# Reading a nanobody interface on a molybdate transporter's binding protein

The target is the molybdate ABC transporter substrate-binding protein from Marinilabiliaceae, and the sequence shown may be one domain of it. Proteins of this family capture their substrate and hand it to a membrane transporter.

Target sequence: MKYIIVIILAIFIGSCKKVKKNNTEEAKIEQKEILIYCENVMVPVLQELTNDFELKNKCKIKLHNDCSQNLASLIQYSLEGDIYFPASKDGFKKLQGNTKSFITDSVFVGYNPLVVMSLKGNPSGYSGDIRSLIQKKHAVIIANPETSSLGFETRKLLTHKNLYSDLILNVVALSTDSRGLVKSLKNSEAQLVINWKSDLYTNGNADEVDVFPIPENEEMLAEIYAGILSTSHHKDLAKDFLEYATGEKGISVFRKYGFNRRKSLIF

The binder is a nanobody of 113 residues, a single antibody domain that usually reads its target through three loops, CDR1 to CDR3.

Starting nanobody: QVQLQESGGGLVQPGGSLRLSCAASGTTGSLKNLGWYRQAPGKERELVASIVIKDYTNYAESVEGRFTISRDNVKNTLYLQMNSLKPEDTAMYYCRDFVWGSWGQGTQVTVSS

Here is the predicted structure of the unmutated complex.
């Protein structure tokens, strides 16, 4: 749809008046189609990577984004898809069965940092000390540990810091996943949220919030793996994409969207 | 969209009092996160006090115990009661809606003998 403009310029000499143009060469370019199931925070980085990969490999790559619970259910019942790309490796838990594996191969991608977010200006006065999230003036929303990788990794981090039991008493709601956390701040439903740093790169969120690192969480960084699904009919192409995504170019694109390749980059 | 108008500034002696008002108009039902900032000459704008969900308040350490933030949800008006004023409280005072990031035009407070 975007390169039709170039084709319009090319047909000027031919005197053929195809108003829209072009259509058409798009129909021929989808010889192979790859379906990636990904958690919502992965969409911006994967959209850039897949757009570049499609141009070089003459294929079509579709993204289907949801929370990890819904993706796991969809993979198990649809028996479709080529790649699973959760926001942390815990997203694979429901796809590990006693009788059947849905993942045939996996690759380490990088790390997905957690942060605290407020509206710009920090109206409730969050100090930057995660232990202060238990104060009642800090109405907190976190993601549900049972529905998403974000929720699981948030509970894991807070449990490691001996904070989860106290903080959950101050939590005013649970979100399904990263979607809607920044909106909760904008709707005055929460003062603070625990979210992926990478969610800054969705929906203009970076302009809406202040971000507070969570100190001394290096040993608790969420690990990102991507898996090739047993249902894939294009495993070689899926593997080629994952090699591209984890190569030098792919690493730079992930870093651009708030992911880390190495733990020391968080310092 | 929110429009904010400050009033109540002026010249006062040390130890005196002033009450600032900020009238809000526009999206009145969503004015839940509001605050007062101040900017002294040559300094950055700083948060003085805020009032948030369920009327919890937050104060800069330099004004705690002397200033009181409050609001009237019927009039859509934010207040700052400033007592025991000191020369270092001299600044332009602004109100802010944190949701939209909106600012008022400011009202000058000058504390001098």
């Amino acid at each position: 749809m975007k390169y039709i403009i170039v084709i319009i310029l090319a047909i000027f000499i031919g005197s053929c008046k195809k108003v829209k143009k072009n259509n058409t060469e798009e129909a021929k370019i989808e010889q192979k189609e790859i379906l990636i199931y990904c958690e919502n925070v992965m969409v911006p980085v994967l959209q850039e990577l897949t757009n570049d990969f499609e141009l070089k490999n003459k294929c079509k790559i579709k993204l289907h984004n949801d929370c990890s619970q819904n993706l796991a259910s969809l993979i198990q019942y649809s028996l479709e898809g080529d790649i699973y790309f959760p926001a942390s490796k815990d997203g694979f838990k429901k796809l590990q069965g006693n009788t059947k594996s849905f993942i045939t191969d996996s690759v380490f991608v990088g790390y997905n940092p957690l942060v605290v977010m407020s509206l710009k200006g920090n109206p409730s006065g969050y100090s930057g000390d995660i232990r202060s999230l238990i104060q009642k003036k800090h109405a907190v929303i976190i993601a549900n540990p049972e529905t998403s990788s974000l929720g699981f990794e948030t509970r894991k981090l807070l449990t490691h810091k001996n904070l989860y039991s106290d903080l959950i008493l101050n939590v005013v709601a649970l979100s399904t996943d990263s979607r809607g956390l920044v909106k909760s701040l904008k709707n005055s439903e929460a003062q603070l949220v625990i979210n992926w740093k990478s969610d800054l790169y969705t929906n203009g969120n970076a302009d809406e919030v202040d971000v507070f690192p969570i100190p001394e969480n290096e040993e608790m960084l969420a690990e990102i793996y991507a898996g090739i699904l047993s249902t894939s009919h294009h495993k070689d192409l899926a593997k080629d994409f994952l090699e591209y995504a984890t190569g030098e170019k792919g690493i730079s694109v992930f870093r651009k969207y708030g992911f880390n390749r190495r733990k020391s980059l968080i310092f | 969209q929110v429009q904010l108008q400050e009033s109540g500034g002026g010249l006062v002696q040390p130890g005196g009092s002033l009450r600032l008002s900020c009238a809000a108009s526009g999206t009145t039902g969503s004015l839940k996160n509001l605050g007062w900032y101040r900017q002294a000459p040559g300094k950055e704008r700083e948060l003085v006090a805020s009032i948030v969900i369920k009327d919890y308040t937050n104060y800069a350490e330099s004004v705690e115990g002397r200033f009181t933030i409050s609001r009237d949800n019927v009039k859509n008006t934010l207040y700052l009661q400033m007592n025991s004023l000191k020369p270092e409280d001299t600044a332009m005072y602004y109100c802010r809606d944190f949701v939209w990031g909106s600012w008022g035009q400011g009202t000058q407070v000058t504390v001098s003998s």

Numbering runs sequentially along each chain, without antibody gaps or insertions. Every structure here is modelled, and every verdict on binding is a computed estimate with no laboratory measurement behind it, so whether any of these designs really binds is unknown.

In the starting model, all three CDRs touch the target. In CDR1, Lys32 packs against the target's Ser188, while Asn33 hydrogen-bonds to the target's Ser188 and Gln191. CDR2 contributes most of the surface. Ser50 hydrogen-bonds to the backbone of the target's Pro123, Val52 lies on Pro123, Ser124 and Gln191, and Ile53 covers Ser188, Ala190 and Gln191. Also in CDR2, Tyr56 rests on the target's Lys136 and Lys137, and Asn58 touches Ser124 and hydrogen-bonds to Lys137. From CDR3, Arg96 hydrogen-bonds to the backbone of the target's Lys120, and Phe98 packs on Gly121 and Pro123.

Each mutant below is compared with the parent sequence, meaning the best design up to that point.

## Val52→Thr/Asn58→Ser

The short version for Val52→Thr/Asn58→Ser: likely much worse binding. In the parent sequence, Val52 packs on the target's Pro123, Ser124 and Gln191, and Asn58 pairs with Lys137 while touching Ser124. The model finds no reliable placement for the mutant, so its new contacts cannot be read. Both new side chains are small and polar, and the pair may simply give up too much surface, though neither substitution can be blamed alone. The parent sequence is unchanged.

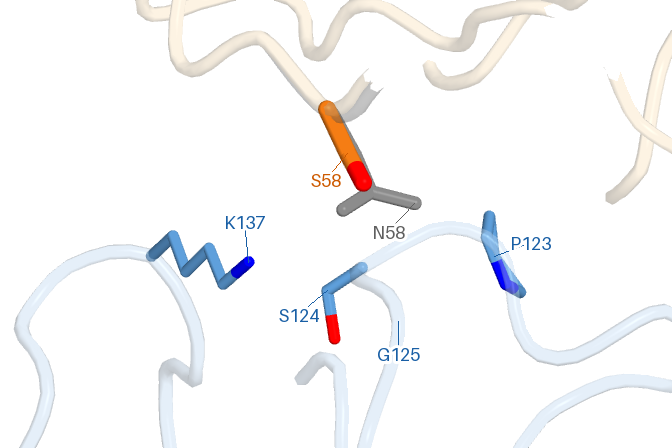
Asn58→Ser laid onto the earlier design's pose, with the old side chain gray, the new one orange, and the target's Pro123, Ser124, Gly125 and Lys137 blue. Dashes in these pictures mark polar contacts in a single prediction; some don't hold up in repeat predictions, and the text doesn't count them.

## Val99→Ile

Probably, Val99→Ile leaves the binder binding the target much less tightly. Val99, in CDR3, makes only light contact with the target's Leu119, Lys186 and Ser188. Isoleucine is just slightly larger and equally greasy, yet the mutant's docked position is no longer predicted with confidence. Such slight contacts do not explain so large a predicted drop. Val99 stays.

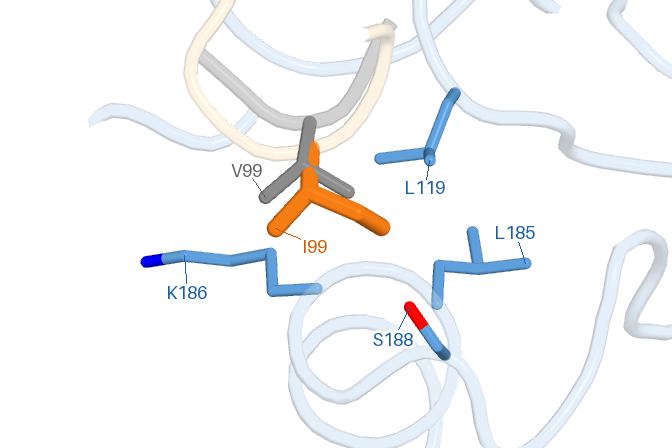
Val99→Ile beside the target's Leu119, Leu185, Lys186 and Ser188.

## Ser50→Val

So, the Ser50→Val variant versus the parent sequence: the variant is predicted to bind much more weakly. Ser50, in CDR2, hydrogen-bonds through its side chain to the backbone of the target's Pro123. Valine has no hydroxyl and cannot replace that bond, which probably matters here. The mutant gets no dependable pose, and the parent sequence keeps Ser50.

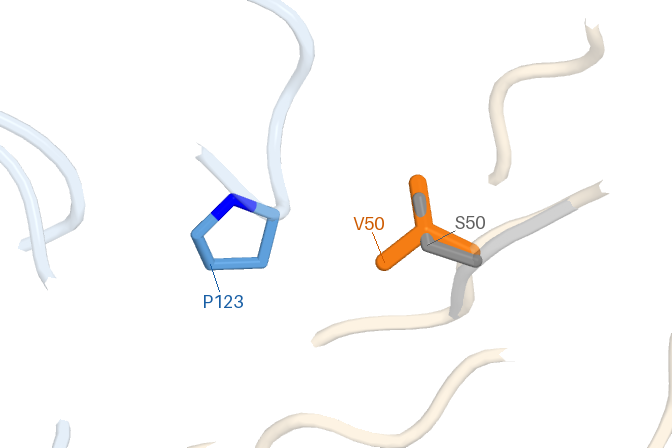
Ser50→Val laid onto the earlier design's pose, near the target's Pro123.

## Tyr56→Arg

The short version for Tyr56→Arg: likely much worse binding. Tyr56, in CDR2, lies against two target lysines, Lys136 and Lys137. Arginine removes the aromatic ring and brings a positive charge towards a positively charged patch, so repulsion is a plausible cause. The model cannot place this mutant securely, and Tyr56 remains.

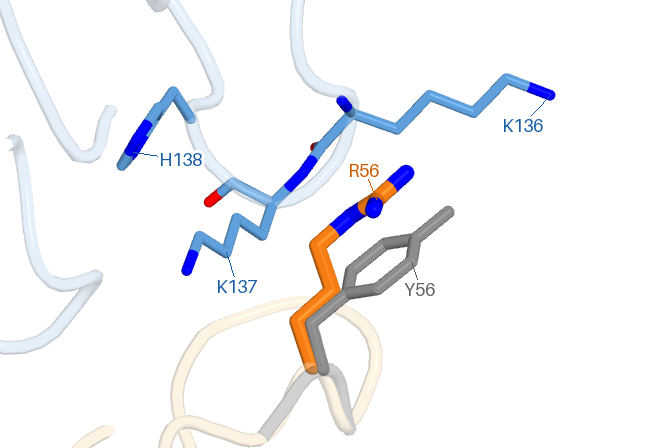
Tyr56→Arg laid onto the earlier design's pose, with the target's Lys136, Lys137 and His138.

## Asn58→His

Probably, Asn58→His leaves the binder binding the target more tightly. Asn58 touches the target's Ser124 and hydrogen-bonds to Lys137. His58 gives up the Lys137 bond but packs on both Ser124 and Gly125. Histidine's larger, still polar ring may suit this exposed loop better. His58 is carried forward in the parent sequence.

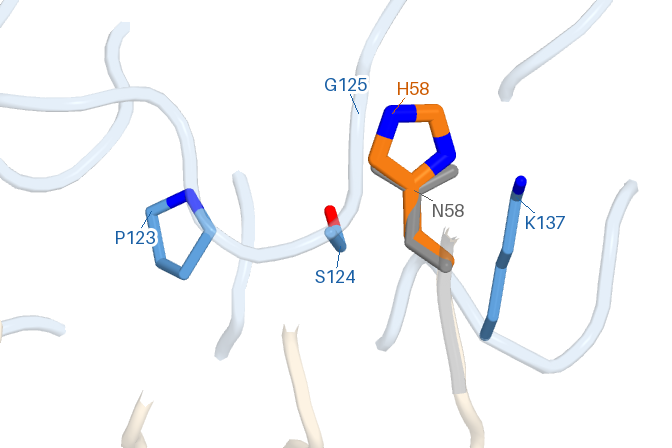
Asn58→His with the target's Pro123, Ser124, Gly125 and Lys137.

## Val52→Thr/Gly101→Lys

So, the Val52→Thr/Gly101→Lys variant versus the parent sequence: the variant is predicted to bind tighter. Gly101, in CDR3, has no steady target contact, whereas Lys101 hydrogen-bonds to the backbone of the target's Asp207 and forms a salt bridge with Glu208. Thr52 makes only faint contact with Ser188 and Gln191, less than Val52 had.

CDR1 shifts too. Asn33 loses its hydrogen bonds to the target's Ser188 and Gln191 and packs on Leu119, while Lys32 moves its packing from Ser188 to Asn187 and hydrogen-bonds to Ser188 through its own backbone. The new charge pairing is the likeliest source of the gain, but the two substitutions were not separated. Both join the parent sequence.

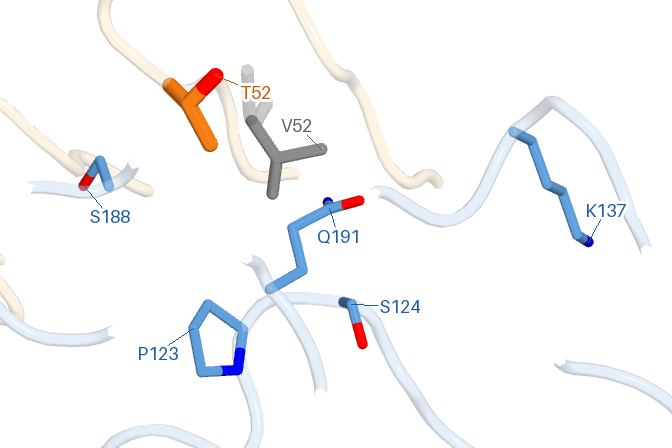
Val52→Thr with the target's Pro123, Ser124, Lys137, Ser188 and Gln191.

## Ser50→Gly/Lys101→Glu

The short version for Ser50→Gly/Lys101→Glu: likely much worse binding. The parent's Ser50 bonds to the backbone of Pro123 and packs on that residue, and Lys101 holds the target's Asp207 and Glu208. Glycine has no side chain to make the first contact, and glutamate sets a negative charge against an acidic pair. Either loss could contribute, and no trustworthy pose emerges to separate them. Ser50 and Lys101 stay.

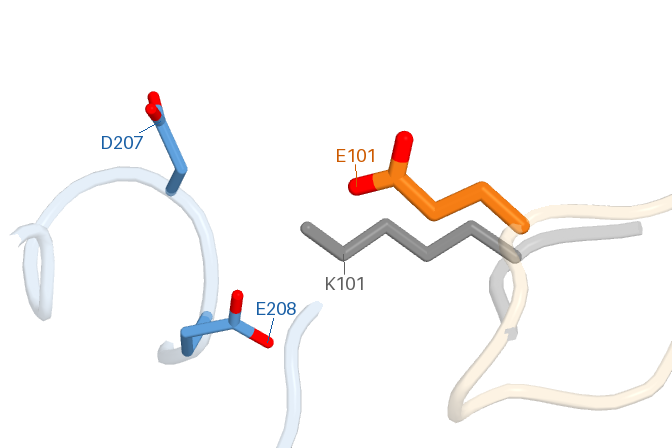
Lys101→Glu laid onto the earlier design's pose, facing the target's Asp207 and Glu208.

## Ser50→Ile

Probably, Ser50→Ile leaves the binder binding the target much less tightly. The residue at stake is again the serine that bonds to the backbone of the target's Pro123. Isoleucine is bulkier and purely hydrophobic, so the hydrogen bond is lost, the likely problem. The mutant's position on the target is left unresolved, and the parent sequence does not change.

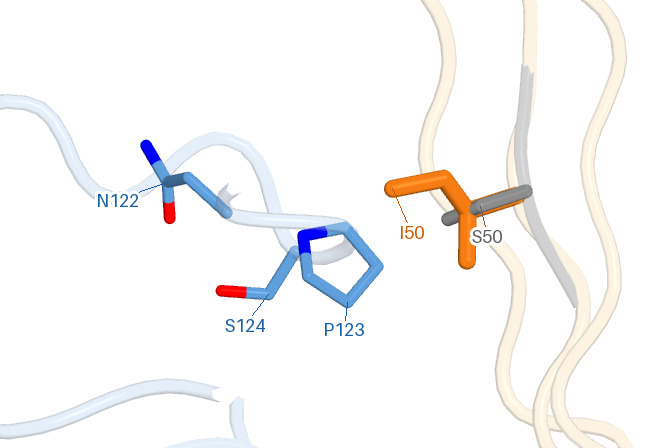
Ser50→Ile laid onto the earlier design's pose, with the target's Asn122, Pro123 and Ser124.

## Phe98→Ile

So, the Phe98→Ile variant versus the parent sequence: the variant is predicted to bind much more weakly. Phe98, in CDR3, packs on the target's Gly121 and Pro123, and Ile98 keeps only Pro123. Here the model does offer a pose, and CDR1 gains contacts in it: Lys32 hydrogen-bonds to the target's Asn187, and Asn33 bonds to and packs on Ser188. Asn33 leaves Pro123, however, and Lys101 loses its salt bridge with Glu208. Isoleucine's smaller, non-aromatic side chain probably fills this spot less well. Phe98 stays.

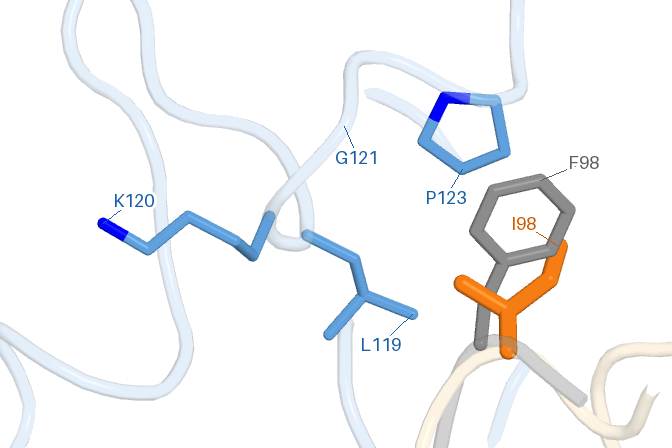
Phe98→Ile with the target's Leu119, Lys120, Gly121 and Pro123.

## Lys54→Ser/His58→Phe

The short version for Lys54→Ser/His58→Phe: likely much worse binding. Lys54, in CDR2, only grazes the target's Ser188. His58 does more, packing on Ser124 and Gly125 and hydrogen-bonding to the backbone of Ser124. Phenylalanine keeps a ring but cannot make that bond, a plausible cost, although the Lys54 change is not ruled out. The mutant has no pose firm enough to interpret, and both parent residues remain.

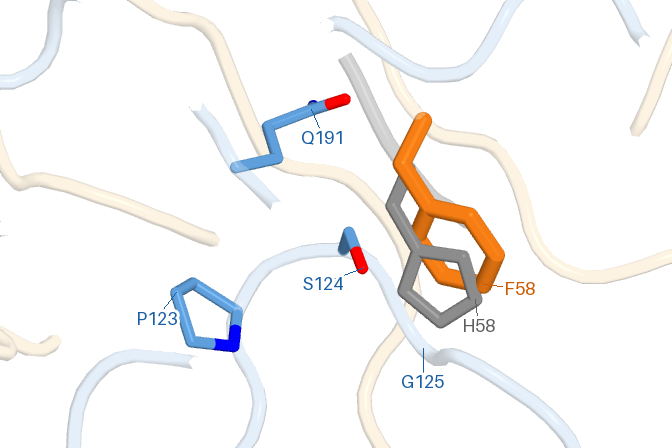
His58→Phe with the target's Pro123, Ser124, Gly125 and Gln191.

## Lys32→Tyr/Ser50→Leu

Probably, Lys32→Tyr/Ser50→Leu leaves the binder binding the target much less tightly. Lys32 packs on the target's Asn187 and hydrogen-bonds to Ser188 through its backbone, while Ser50 bonds to the backbone of Pro123. Leucine cannot form the Ser50 bond, which may account for much of the drop, but the tyrosine's share is unknown. The prediction gives no secure pose, and the parent sequence stands.

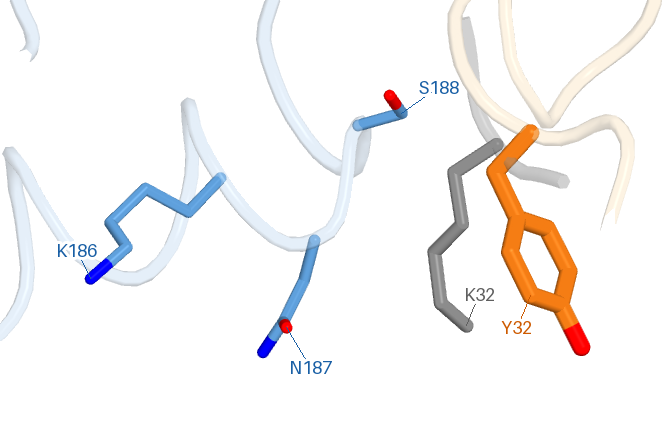
Lys32→Tyr laid onto the earlier design's pose, with the target's Lys186, Asn187 and Ser188.

## Phe98→Trp

So, the Phe98→Trp variant versus the parent sequence: the variant is predicted to bind much more weakly. Phe98 sits on the target's Gly121 and Pro123. Tryptophan is also aromatic but larger, and may be too big for the space phenylalanine occupies. How the mutant would dock remains uncertain. Phe98 is retained.

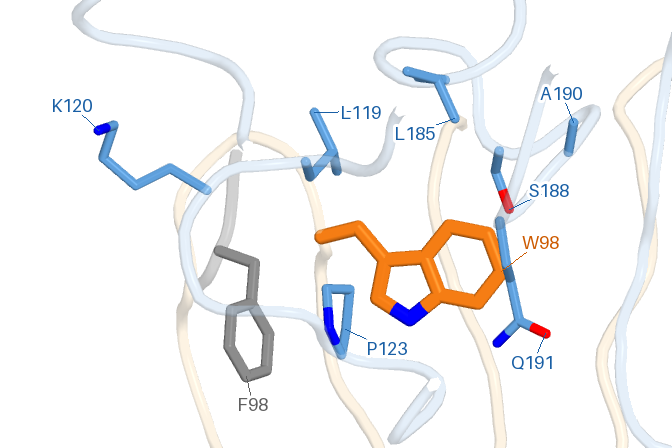
Phe98→Trp with the target's Leu119, Lys120, Pro123, Leu185, Ser188, Ala190 and Gln191.

## Lys32→Arg/Lys101→Leu

The short version for Lys32→Arg/Lys101→Leu: likely much worse binding. Arginine preserves the positive charge next to the target's Asn187 and Ser188. Leucine, by contrast, cannot form the salt bridge that Lys101 makes with Glu208, so that loss is the more natural suspect, though not an isolated one. No convincing pose is available, and both lysines stay.

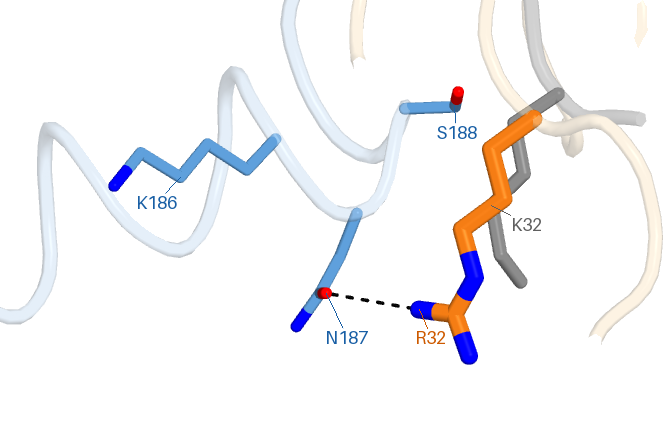
Lys32→Arg with the target's Lys186, Asn187 and Ser188.

## Asn33→Thr

Probably, Asn33→Thr leaves the binder binding the target more tightly. Asn33, in CDR1, packs on the target's Leu119 and Pro123. Thr33 keeps both contacts and adds a hydrogen bond to Ser188. Nearby, Ile53 now packs on Ser188 and hydrogen-bonds to it through its own backbone, while Lys32 packs on Ser188 but loses its backbone bond there. Threonine's mix of methyl and hydroxyl probably suits a spot that is part greasy, part polar. Thr33 enters the parent sequence.

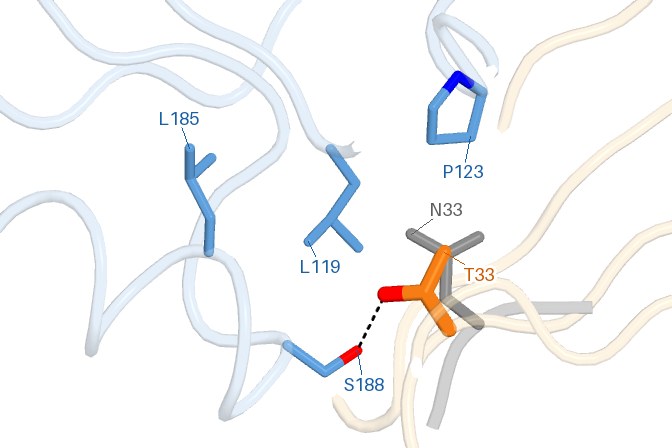
Asn33→Thr with the target's Leu119, Pro123, Leu185 and Ser188.

## Ile53→Val

So, the Ile53→Val variant versus the parent sequence: the two are predicted to bind about the same. Ile53, in CDR2, packs on the target's Ser188 and hydrogen-bonds to it through its backbone, and Val53 does both. Valine is slightly smaller but similarly hydrophobic, which fits the even result. With no predicted gain, the parent sequence keeps Ile53.

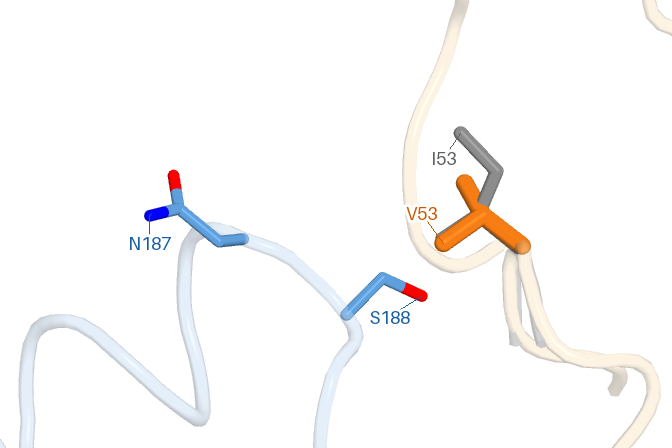
Ile53→Val with the target's Asn187 and Ser188.

## Tyr56→Lys/Lys101→Asn

The short version for Tyr56→Lys/Lys101→Asn: likely much worse binding. In the current parent sequence, Tyr56 packs on the target's Ala139, Val172 and Gln191, and Lys101 holds Asp207 and Glu208. Lysine lacks the aromatic ring, and asparagine lacks the charge needed for the salt bridge. Both losses are plausible causes, but the model yields no reliable pose to weigh them. Neither substitution is kept.

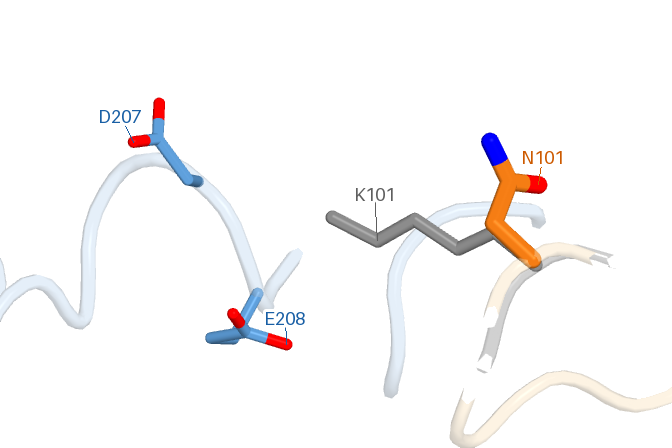
Lys101→Asn laid onto the earlier design's pose, with the target's Asp207 and Glu208.

## The final design

The best design overall is therefore the one carrying Asn33→Thr, Val52→Thr, Asn58→His and Gly101→Lys, and it is predicted to bind far better than the starting nanobody.

Final nanobody: QVQLQESGGGLVQPGGSLRLSCAASGTTGSLKTLGWYRQAPGKERELVASITIKDYTHYAESVEGRFTISRDNVKNTLYLQMNSLKPEDTAMYYCRDFVWKSWGQGTQVTVSS

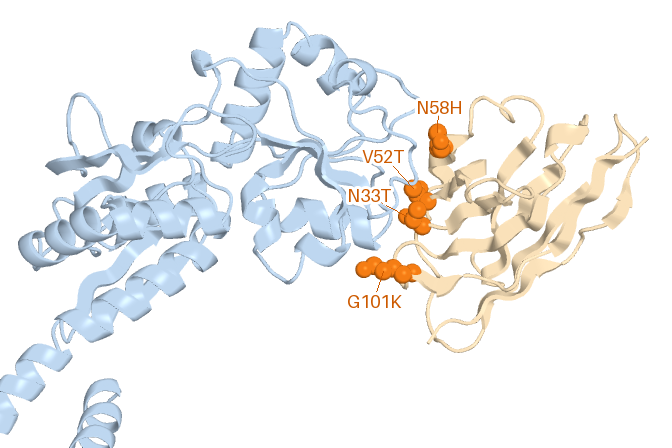
The whole final complex, with the target pale blue, the binder pale orange, and the side chains that differ from the start shown as orange spheres.

## What this target wants from a binder

The predictions favor a binder that grips the target's loop around Pro123, covers Ser188 and reaches the acidic pair Asp207 and Glu208.

Position 50 needs a small side chain that can hydrogen-bond to the backbone of Pro123. Serine does this; valine and isoleucine each fail on their own in the model, and glycine and leucine fail in combinations. Position 98 favors phenylalanine, since smaller isoleucine and larger tryptophan both score much worse.

Position 58 favors histidine, which can pack on Ser124 and Gly125 and stay polar. It beats asparagine directly, while the evidence against serine and phenylalanine comes only from paired changes. Position 33 favors threonine over asparagine, and position 53 accepts isoleucine or valine.

At position 56, the predictions favor tyrosine and advise against a positive charge: arginine fails alone, lysine only alongside another change. At position 101, lysine suits the acidic pair, and glutamate, leucine and asparagine are best avoided. That lesson is chemically sensible but tentative, because every change there came with a second one. The same doubt covers threonine at 52 and lysine at 32 and 54. Valine at 99 is best left alone, even though its contacts do not show why.